# Designing an antibody Fv against a bacterial response regulatory domain-containing protein

Target sequence: MEKILAIDDEEDILNLIRDILSAEGFEVETSLSAEYGITLLERYSPDLILLDLMLPGMDGWEFLRIIKSDDRFKDVPVILLTCRGELRDKVLGLESGAADYITKPFTPDGLIQRIRTLLKEKEDGQNR

Starting Fv, numbered sequentially along the heavy (H:) and light (L:) chains: VH: QVQLQESGGGLVNLGGSMTLSCVASGFTFEADDMSWVRQTPEKTLELVAAISGFPGNPYYPDTLKGRVTISRDNAKKTLYLQMSSLNFEDTALYYCAREPFYDFALDYWGQGTTVTVSS VL: DIELTQSPPSLPVSLGDQVSISCRSSQSVEKILSVYMLHWYLQKPGQSPKLVIYKASNRASGVPDRFSGSGSGTDFTLKISRVAAEDLGLYFCSQQLFGKTTFGSGTKLEIK

Co-folded model of the target and the binder:
């Protein structure tokens, strides 16, 4: 069972993500903050992270930087969630460590497809 | 190779203003955090300002807030420092320094530019 | 308002000596995912500072393995197992995370 960590300060978004991905057979943990998400990583080893960029306190960029600097988590694919579609090429072109980018609002099928694609690519990249 | 070249130092009047520049090459400038750090005549190191790579958020020590501005021009790979209301305690060697995305430390420092405040 | 106090402020040595430099913090150093954000820099005479140790114990690129860092909480140590001439200079510890940076008071390593 593949494990997802979702970090977003909007509880309704996290509830939606949990409902969608649990129905698809994923194990899902959620966090309302980057800081709590870090505490979860002490005991939860996700296969993929969904990360909102616009978080109060520690923001999504700071969180991404922390996990990509840690040997335990640097290879975990991260999908960024944001309302700002215009940032996509900048984010992916800056070598920020993000694997993909999803604009809110998102469709269930769109979310599921992006996650499954990245998890497949992770398996294939590790075997190459 | 990584290169950082500071400029804009010199003699400035008490109460005046200055603008320092730092031209960067040899790395992905826009991805890294950048800092201005000064070294006093007593050899003490002090952060003056820092700015993140993305989204470009500045940070200032409380003692300098209100009279310093850090900015970056990623297209020109140039970091800037503006200071106003200069006093004698601002006399120092000003370094531009890079914080790589993954290490959280200043792994490369320029040669510095000297600012001397006089009456 | 974290303060980093280094000791000793001056450390006269002979080449080949084993030495330790202490960095003590007024409050616990920033720790994320069990990693302390405390770093060590060396400024050789007439040169800019250079990173020696980052995240308490990781050697920077090109730094010899005679350098090691250790510590936790409020007490951190830089150790040099066989001091060479190129190791002489001014050492600073620093706490740094997301641009918020504090430097230690400094330790001068010099020939007796």
């Amino acid at each position: 069972m593949e494990k997802i960590l979702a970090i977003d300060d909007e509880e309704d978004i996290l509830n939606l993500i949990r409902d969608i991905l649990s129905a698809e057979g994923f194990e899902v943990e959620t966090s309302l903050s980057a800081e709590y998400g870090i505490t979860l990583l002490e005991r939860y080893s996700p296969d993929l992270i969904l990360l909102d960029l616009m978080l109060p306190g520690m923001d999504g960029w700071e969180f991404l930087r922390i996990i990509k600097s840690d040997d335990r988590f640097k290879d975990v694919p991260v999908i960024l969630l944001t309302c700002r579609g215009e940032l996509r090429d900048k984010v992916l072109g800056l070598e920020s460590g993000a694997a993909d980018y999803i604009t809110k609002p998102f469709t269930p099928d769109g979310l599921i497809q992006r996650i499954r694609t990245l998890l497949k690519e992770k398996e294939d990249g590790q075997n190459r | 190779q990584v290169q950082l070249q500071e400029s804009g130092g010199g003699l400035v009047n008490l109460g005046g203003s200055m603008t320092l520049s730092c031209v960067a090459s040899g790395f992905t400038f826009e991805a890294d955090d950048m800092s201005w750090v000064r070294q006093t005549p007593e050899k003490t190191l002090e952060l003056v300002a820092a700015i993140s790579g993305f989204p470009g958020n500045p940070y200032y020590p409380d003692t300098l807030k209100g009279r310093v501005t850090i900015s970056r021009d990623n297209a020109k790979k140039t970091l800037y420092l503006q200071m106003s209301s200069l006093n004698f305690e601002d006399t120092a060697l000003y370094y531009c320094a890079r914080e790589p995305f993954y290490d959280f430390a200043l792994d490369y420092w320029g040669q510095g530019t000297t600012v001397t405040v006089s009456s | 308002d974290i303060e980093l106090t280094q000791s000793p402020p001056s450390l006269p040595v002979s080449l080949g000596d084993q030495v330790s430099i202490s960095c003590r913090s007024s409050q616990s150093v920033e720790k994320i995912l069990s990693v302390y954000m405390l770093h060590w820099y060396l400024q050789k005479p007439g040169q800019s500072p250079k990173l020696v140790i980052y995240k308490a114990s990781n050697r920077a690129s090109g730094v010899p393995d005679r350098f090691s860092g250790s510590g936790s909480g409020t007490d951190f140590t830089l150790k040099i197992s066989r001091v060479a001439a190129e190791d002489l200079g001014l050492y600073f510890c620093s706490q740094q995370l997301f641009g918020k940076t504090t430097f230690g008071s400094g330790t001068k390593l010099e020939i007796k």

All structures and binding outcomes here are computed predictions, not measurements.

## CDR-H2 and CDR-L3

Can the H:F54Y, L:F98Y mutant out-bind the parent sequence in the prediction? No, it falls far short. In the parent, H:Phe54 rests on the target's Trp61, Lys90 and Leu94, and L:Phe98 on Glu62 and Ile66. The mutant has no reliable pose. Either new hydroxyl might be hard to bury, but their effects cannot be separated.

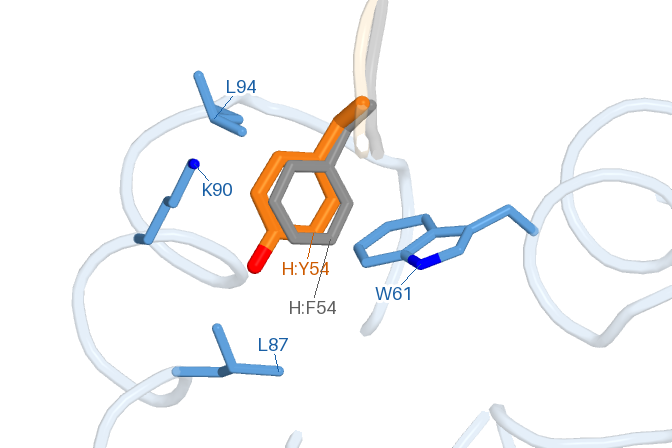
H:F54Y overlaid on the parent pose near Trp61, Lys90 and Leu94, with the old side chain gray, the new one orange and target residues blue. The close-ups each come from a single predicted structure, whose polar contacts are dashed; the text counts only contacts that most of the models share.

Would you say L:F98L pushes predicted affinity up or down? Down, a long way, and no convincing complex forms. Leucine is still hydrophobic, so the target's Glu62 and Ile66 probably need the ring's size or flat shape.

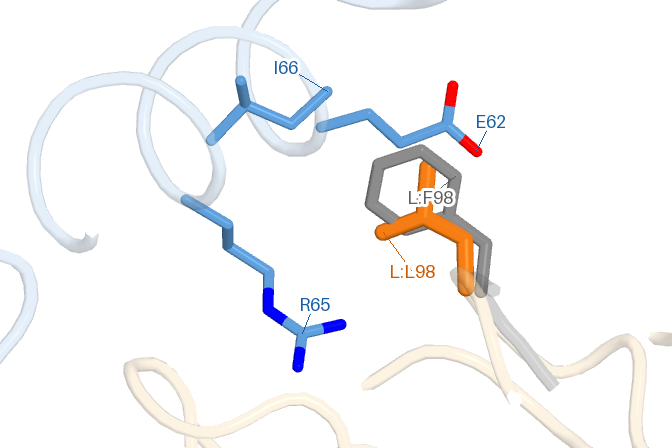
L:F98L beside the target's Glu62, Arg65 and Ile66.

Does pairing H:F54W with L:F98D sacrifice predicted binding strength? Yes, heavily, and the pose is again uncertain. Aspartate would bring negative charge toward the target's Glu62, and tryptophan might crowd Trp61, though either could be responsible.

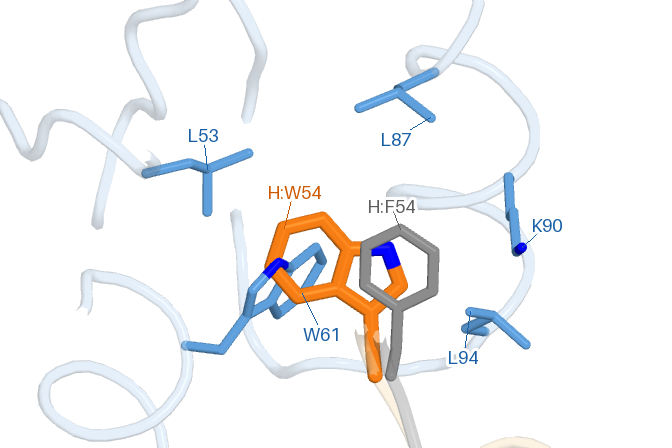
H:F54W overlaid on the parent pose near the target's Trp61, Lys90 and Leu94.

## CDR-H3 and CDR-L1

How would H:F104V with L:L33H change modelled engagement with the target? It weakens greatly, leaving no dependable pose. In the parent, H:Phe104 covers the target's Arg65, Ile66 and Ser69, while L:Leu33 lies against Ile38, Asp70 and Phe73. Shrinking one and making the other polar plausibly undermines both patches.

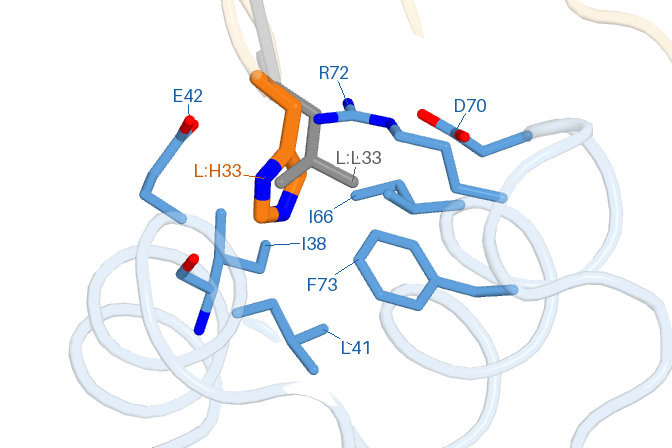
L:L33H overlaid on the parent pose near the target's Ile38, Arg72 and Phe73.

Is H:E99G with L:I32L a predicted upgrade? No, a steep downgrade, with no trustworthy placement. Glycine cannot make H:Glu99's salt bridge to the target's Arg65, and leucine reshapes a side chain that meets Ile38 and Ile66. The lost charge is a natural suspect but is not tested alone.

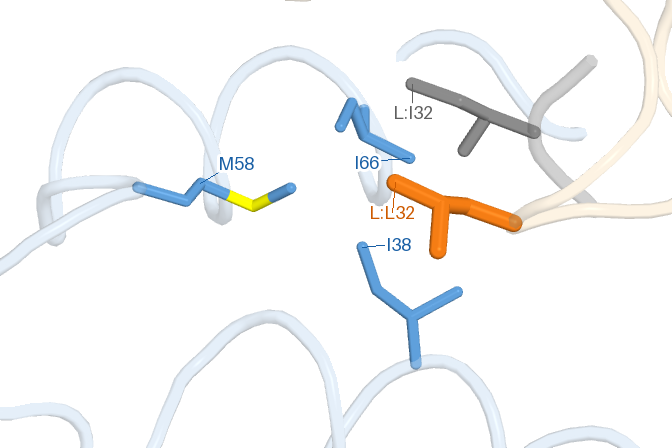
L:I32L beside the target's Ile38, Met58 and Ile66.

## Heavy and light loops facing target residues 59 to 69

Is the H:N57K mutant expected to out-bind the parent sequence? Yes, it is. H:Asn57 only grazes the target's Asp59, whereas the longer, positive lysine forms salt bridges with both Asp59 and Glu62, which likely explains the gain. H:Tyr59 also picks up a hydrogen bond to Glu62, and L:Leu33 reaches Ile66. This mutant becomes the parent sequence.

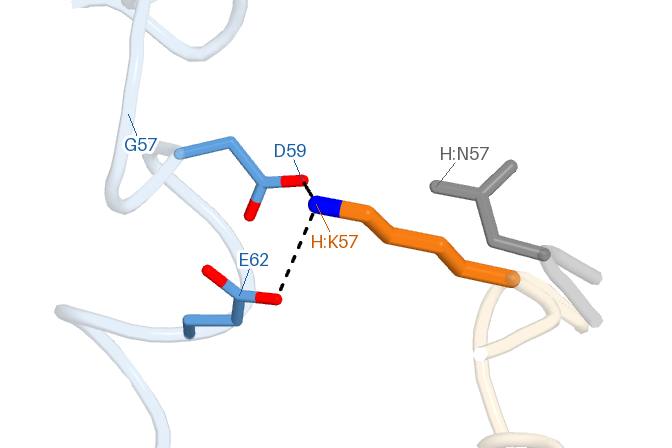
H:N57K beside the target's Gly57, Asp59 and Glu62.

In your view, do H:P55S and H:F101W together move predicted affinity up or down? Neither direction, it seems. Serine touches the target's Trp61 as proline does. H:Trp101 keeps its hold on Arg65 and trades Lys68 and Ser69 for Leu64 and Ser96, while H:Tyr59 loses its bond to Glu62. Gains and losses may cancel, and the parent stays.

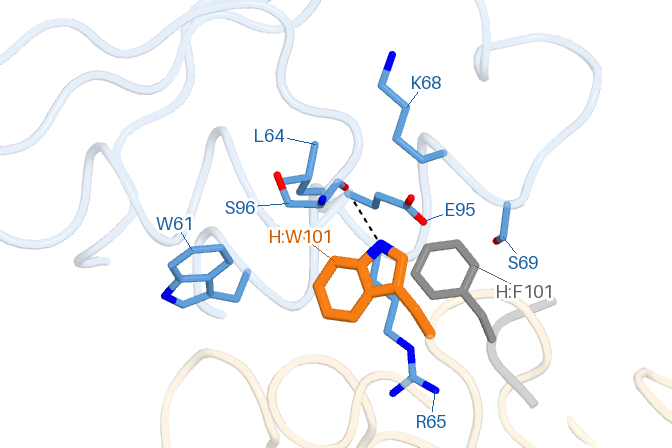
H:F101W beside the target's Leu64, Arg65, Lys68 and Ser96.

Does L:L97F give up binding strength in the model? Yes, it does. L:Leu97 has no consistent target contact, while phenylalanine reaches Ile66 and its neighbor L:Phe98 gains Arg65. These added contacts do not explain the decline.

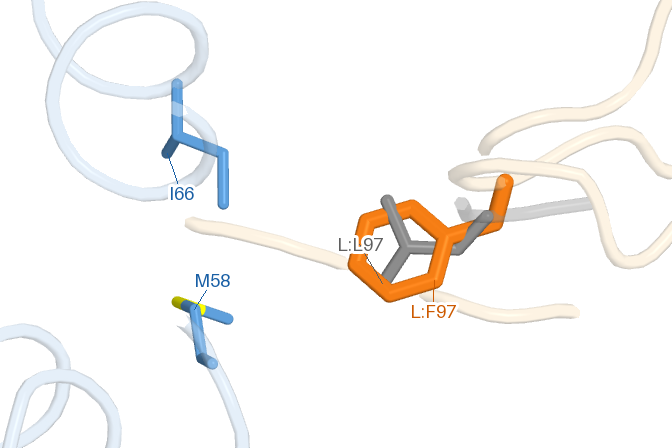
L:L97F beside the target's Met58 and Ile66.

What would H:P100G do to predicted engagement? It weakens it severely, and the complex no longer has a credible pose. H:Pro100 hydrogen-bonds to the target's Arg65 through its backbone. Glycine has the same carbonyl, so proline's contribution is probably the rigidity that holds CDR-H3 in shape.

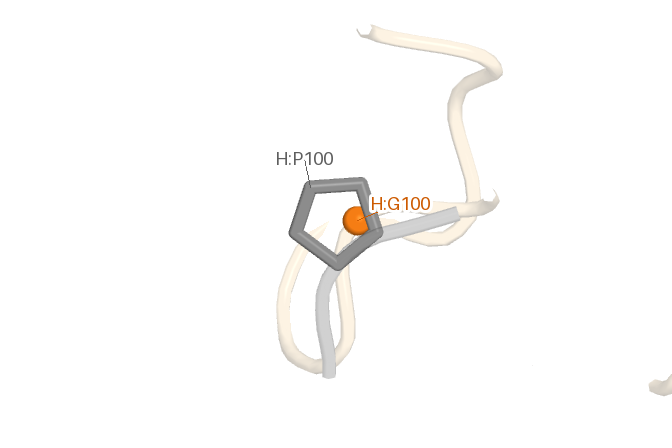
H:P100G overlaid on the parent pose, with no target residue near enough to draw.

Is H:P55S with L:M37Y an upgrade in the prediction? Yes, an upgrade. H:Ser55 stays against the target's Trp61, and L:Tyr37 brushes Ile66 where methionine makes no regular contact. H:Phe54 gains Ser96, but H:Tyr59 loses Glu62 and L:Leu33 loses Ile66 and Asp70. The contacts offer no clear reason, and neither substitution can take sole credit. Both join H:Lys57 in the new parent sequence.

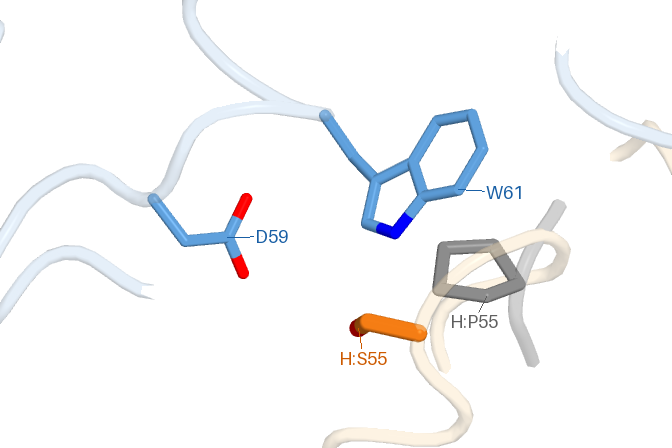
H:P55S beside the target's Asp59 and Trp61.

## The side chains around the target's Trp61 to Phe73

Can the L:Y37D mutant beat the parent's predicted binding? No, it falls far short. Aspartate loses the light touch on the target's Ile66, although L:Leu33 gains Leu41 and Asp70. So small a contact hardly explains so large a drop. Perhaps a bulky, uncharged residue here supports the surrounding loops.

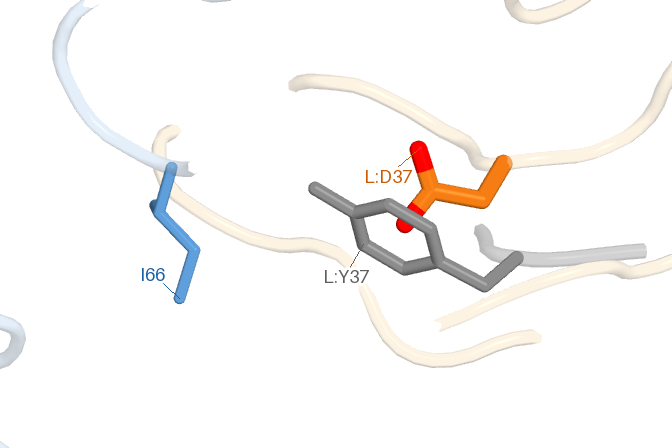
L:Y37D near the target's Ile66.

Which way do you think H:F101E pushes computed affinity? Down. The backbone hydrogen bond to the target's Arg65 survives, but the ring's packing against Arg65, Lys68 and Ser96 disappears. Glutamate forms no salt bridge with either basic residue, suggesting that this site rewards a broad surface more than an opposite charge.

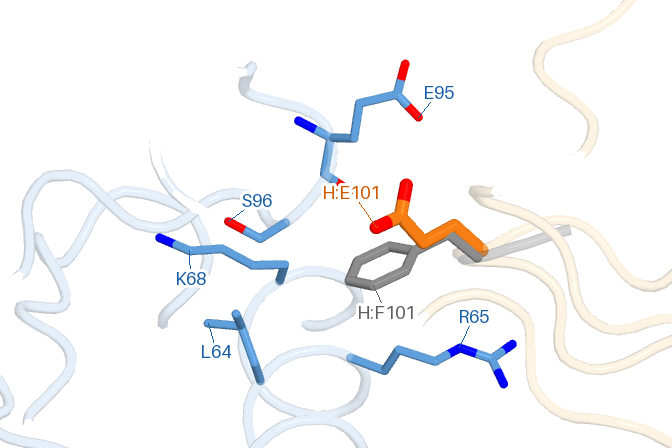
H:F101E beside the target's Arg65, Lys68 and Ser96.

Does H:F54N sacrifice predicted binding strength? Yes, strength is sacrificed. Asparagine still meets the target's Trp61 and adds a backbone hydrogen bond to Lys90, but loses Ser96. A small amide is probably a poorer partner for tryptophan than a phenyl ring.

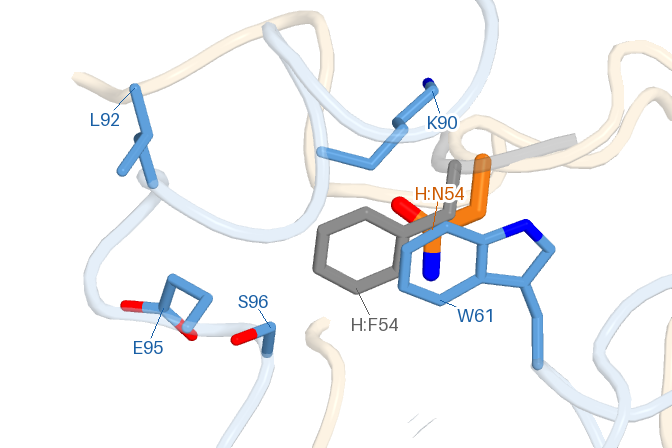
H:F54N beside the target's Trp61, Lys90 and Ser96.

How would H:F104W alter engagement in the model? It weakens it. Tryptophan retains the packing on the target's Arg65 and Ile66 and adds a hydrogen bond to Ser69, while H:Tyr102 gains bonds to the backbone of Glu95, Ser96 and Gly97. The contacts leave the loss unexplained, though the larger ring may strain the fit.

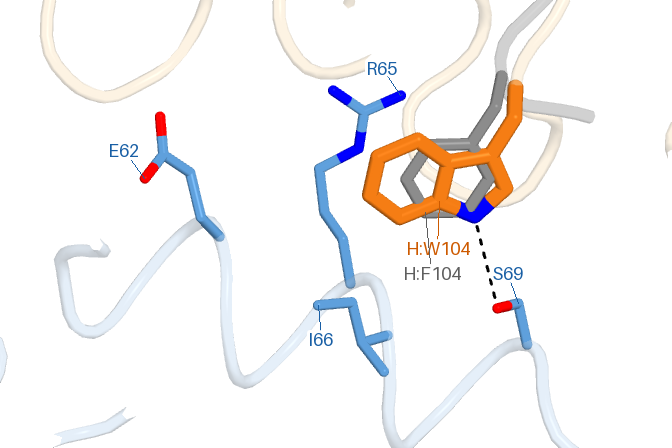
H:F104W beside the target's Arg65, Ile66 and Ser69.

Is L:L33S a predicted upgrade? No, a major downgrade. L:Leu33 nestles against the target's Ile38 and Phe73 and bonds to Arg72 through the backbone. Serine hydrogen-bonds to Glu42 and Arg72 but abandons the hydrophobic pair. Polar bonds apparently cannot replace that burial.

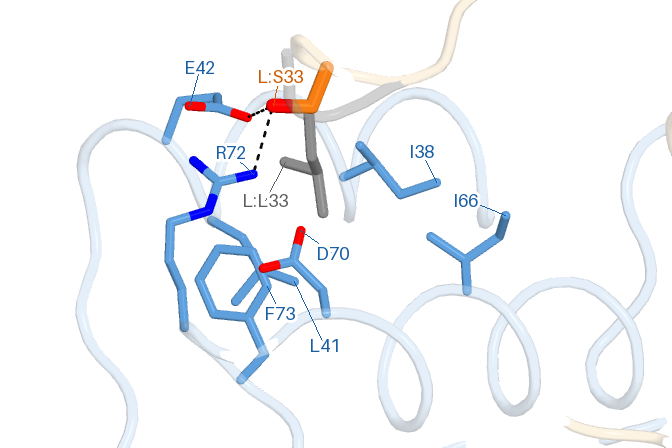
L:L33S beside the target's Ile38, Glu42, Arg72 and Phe73.

Could the L:F98D mutant out-bind the parent sequence in the model? No, it falls well short. Aspartate loses the target's Ile66 and sits against Glu62, like charge beside like charge. Repulsion probably contributes, but uncharged leucine also fares badly here, so the missing ring is the likely common cause.

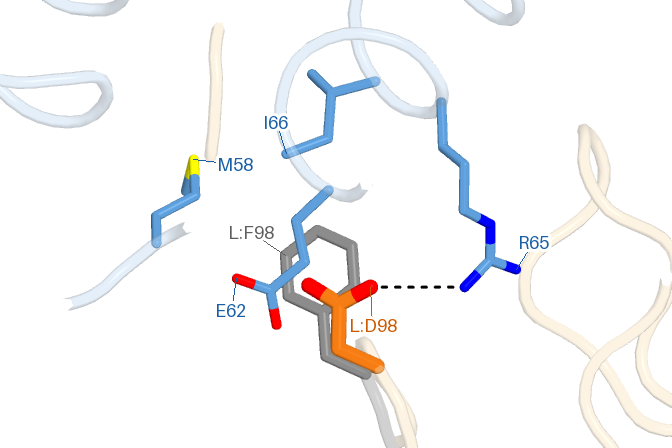
L:F98D beside the target's Glu62 and Ile66.

Would you expect H:F101W alone to raise or lower predicted affinity? Neither, it seems. Tryptophan keeps the target's Arg65 and Ser96, exchanges Lys68 for Trp61 and Leu64, and hydrogen-bonds to the Ser96 backbone. Either aromatic residue appears to serve, and the parent keeps H:Phe101.

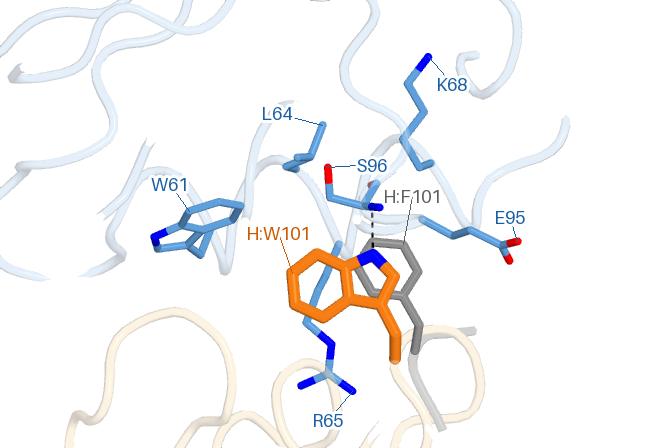
H:F101W beside the target's Trp61, Leu64, Arg65 and Ser96.

## The whole interface

The best design carries H:P55S, H:N57K and L:M37Y. It has a confidently modelled interface and is predicted to bind far better than the starting Fv.

Its sequence: VH: QVQLQESGGGLVNLGGSMTLSCVASGFTFEADDMSWVRQTPEKTLELVAAISGFSGKPYYPDTLKGRVTISRDNAKKTLYLQMSSLNFEDTALYYCAREPFYDFALDYWGQGTTVTVSS VL: DIELTQSPPSLPVSLGDQVSISCRSSQSVEKILSVYYLHWYLQKPGQSPKLVIYKASNRASGVPDRFSGSGSGTDFTLKISRVAAEDLGLYFCSQQLFGKTTFGSGTKLEIK

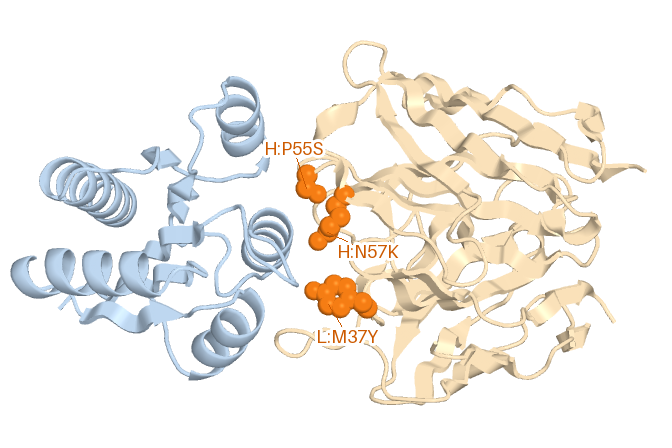
The final complex, with the target pale blue, the binder pale orange and side chains that differ from the start as orange spheres.

The predictions favor a binder that surrounds the helix bearing the target's Trp61, Glu62, Arg65 and Ile66. Arg65 is met by acidic H:Asp33 and H:Glu99, and by the backbone of rigid H:Pro100 and aromatic H:Phe101, where tryptophan is also tolerated. The acidic Asp59 and Glu62 favor a positive partner, H:Lys57.

For packing, the predictions prefer phenylalanine at H:54, H:104 and L:98, with H:Tyr102 against the target's Lys68 and Ser69. Hydrophobic L:Ile32 and L:Leu33 cover the patch formed by Ile38, Ile66 and Phe73. L:Tyr37 and H:Ser55 are favored as a pair.

The predictions argue against acids at L:37, L:98 and H:101, small polar residues at L:33 and H:54, glycine at H:100, and extra bulk at L:97 or H:104. Added hydrogen bonds do not appear to make up for lost hydrophobic packing.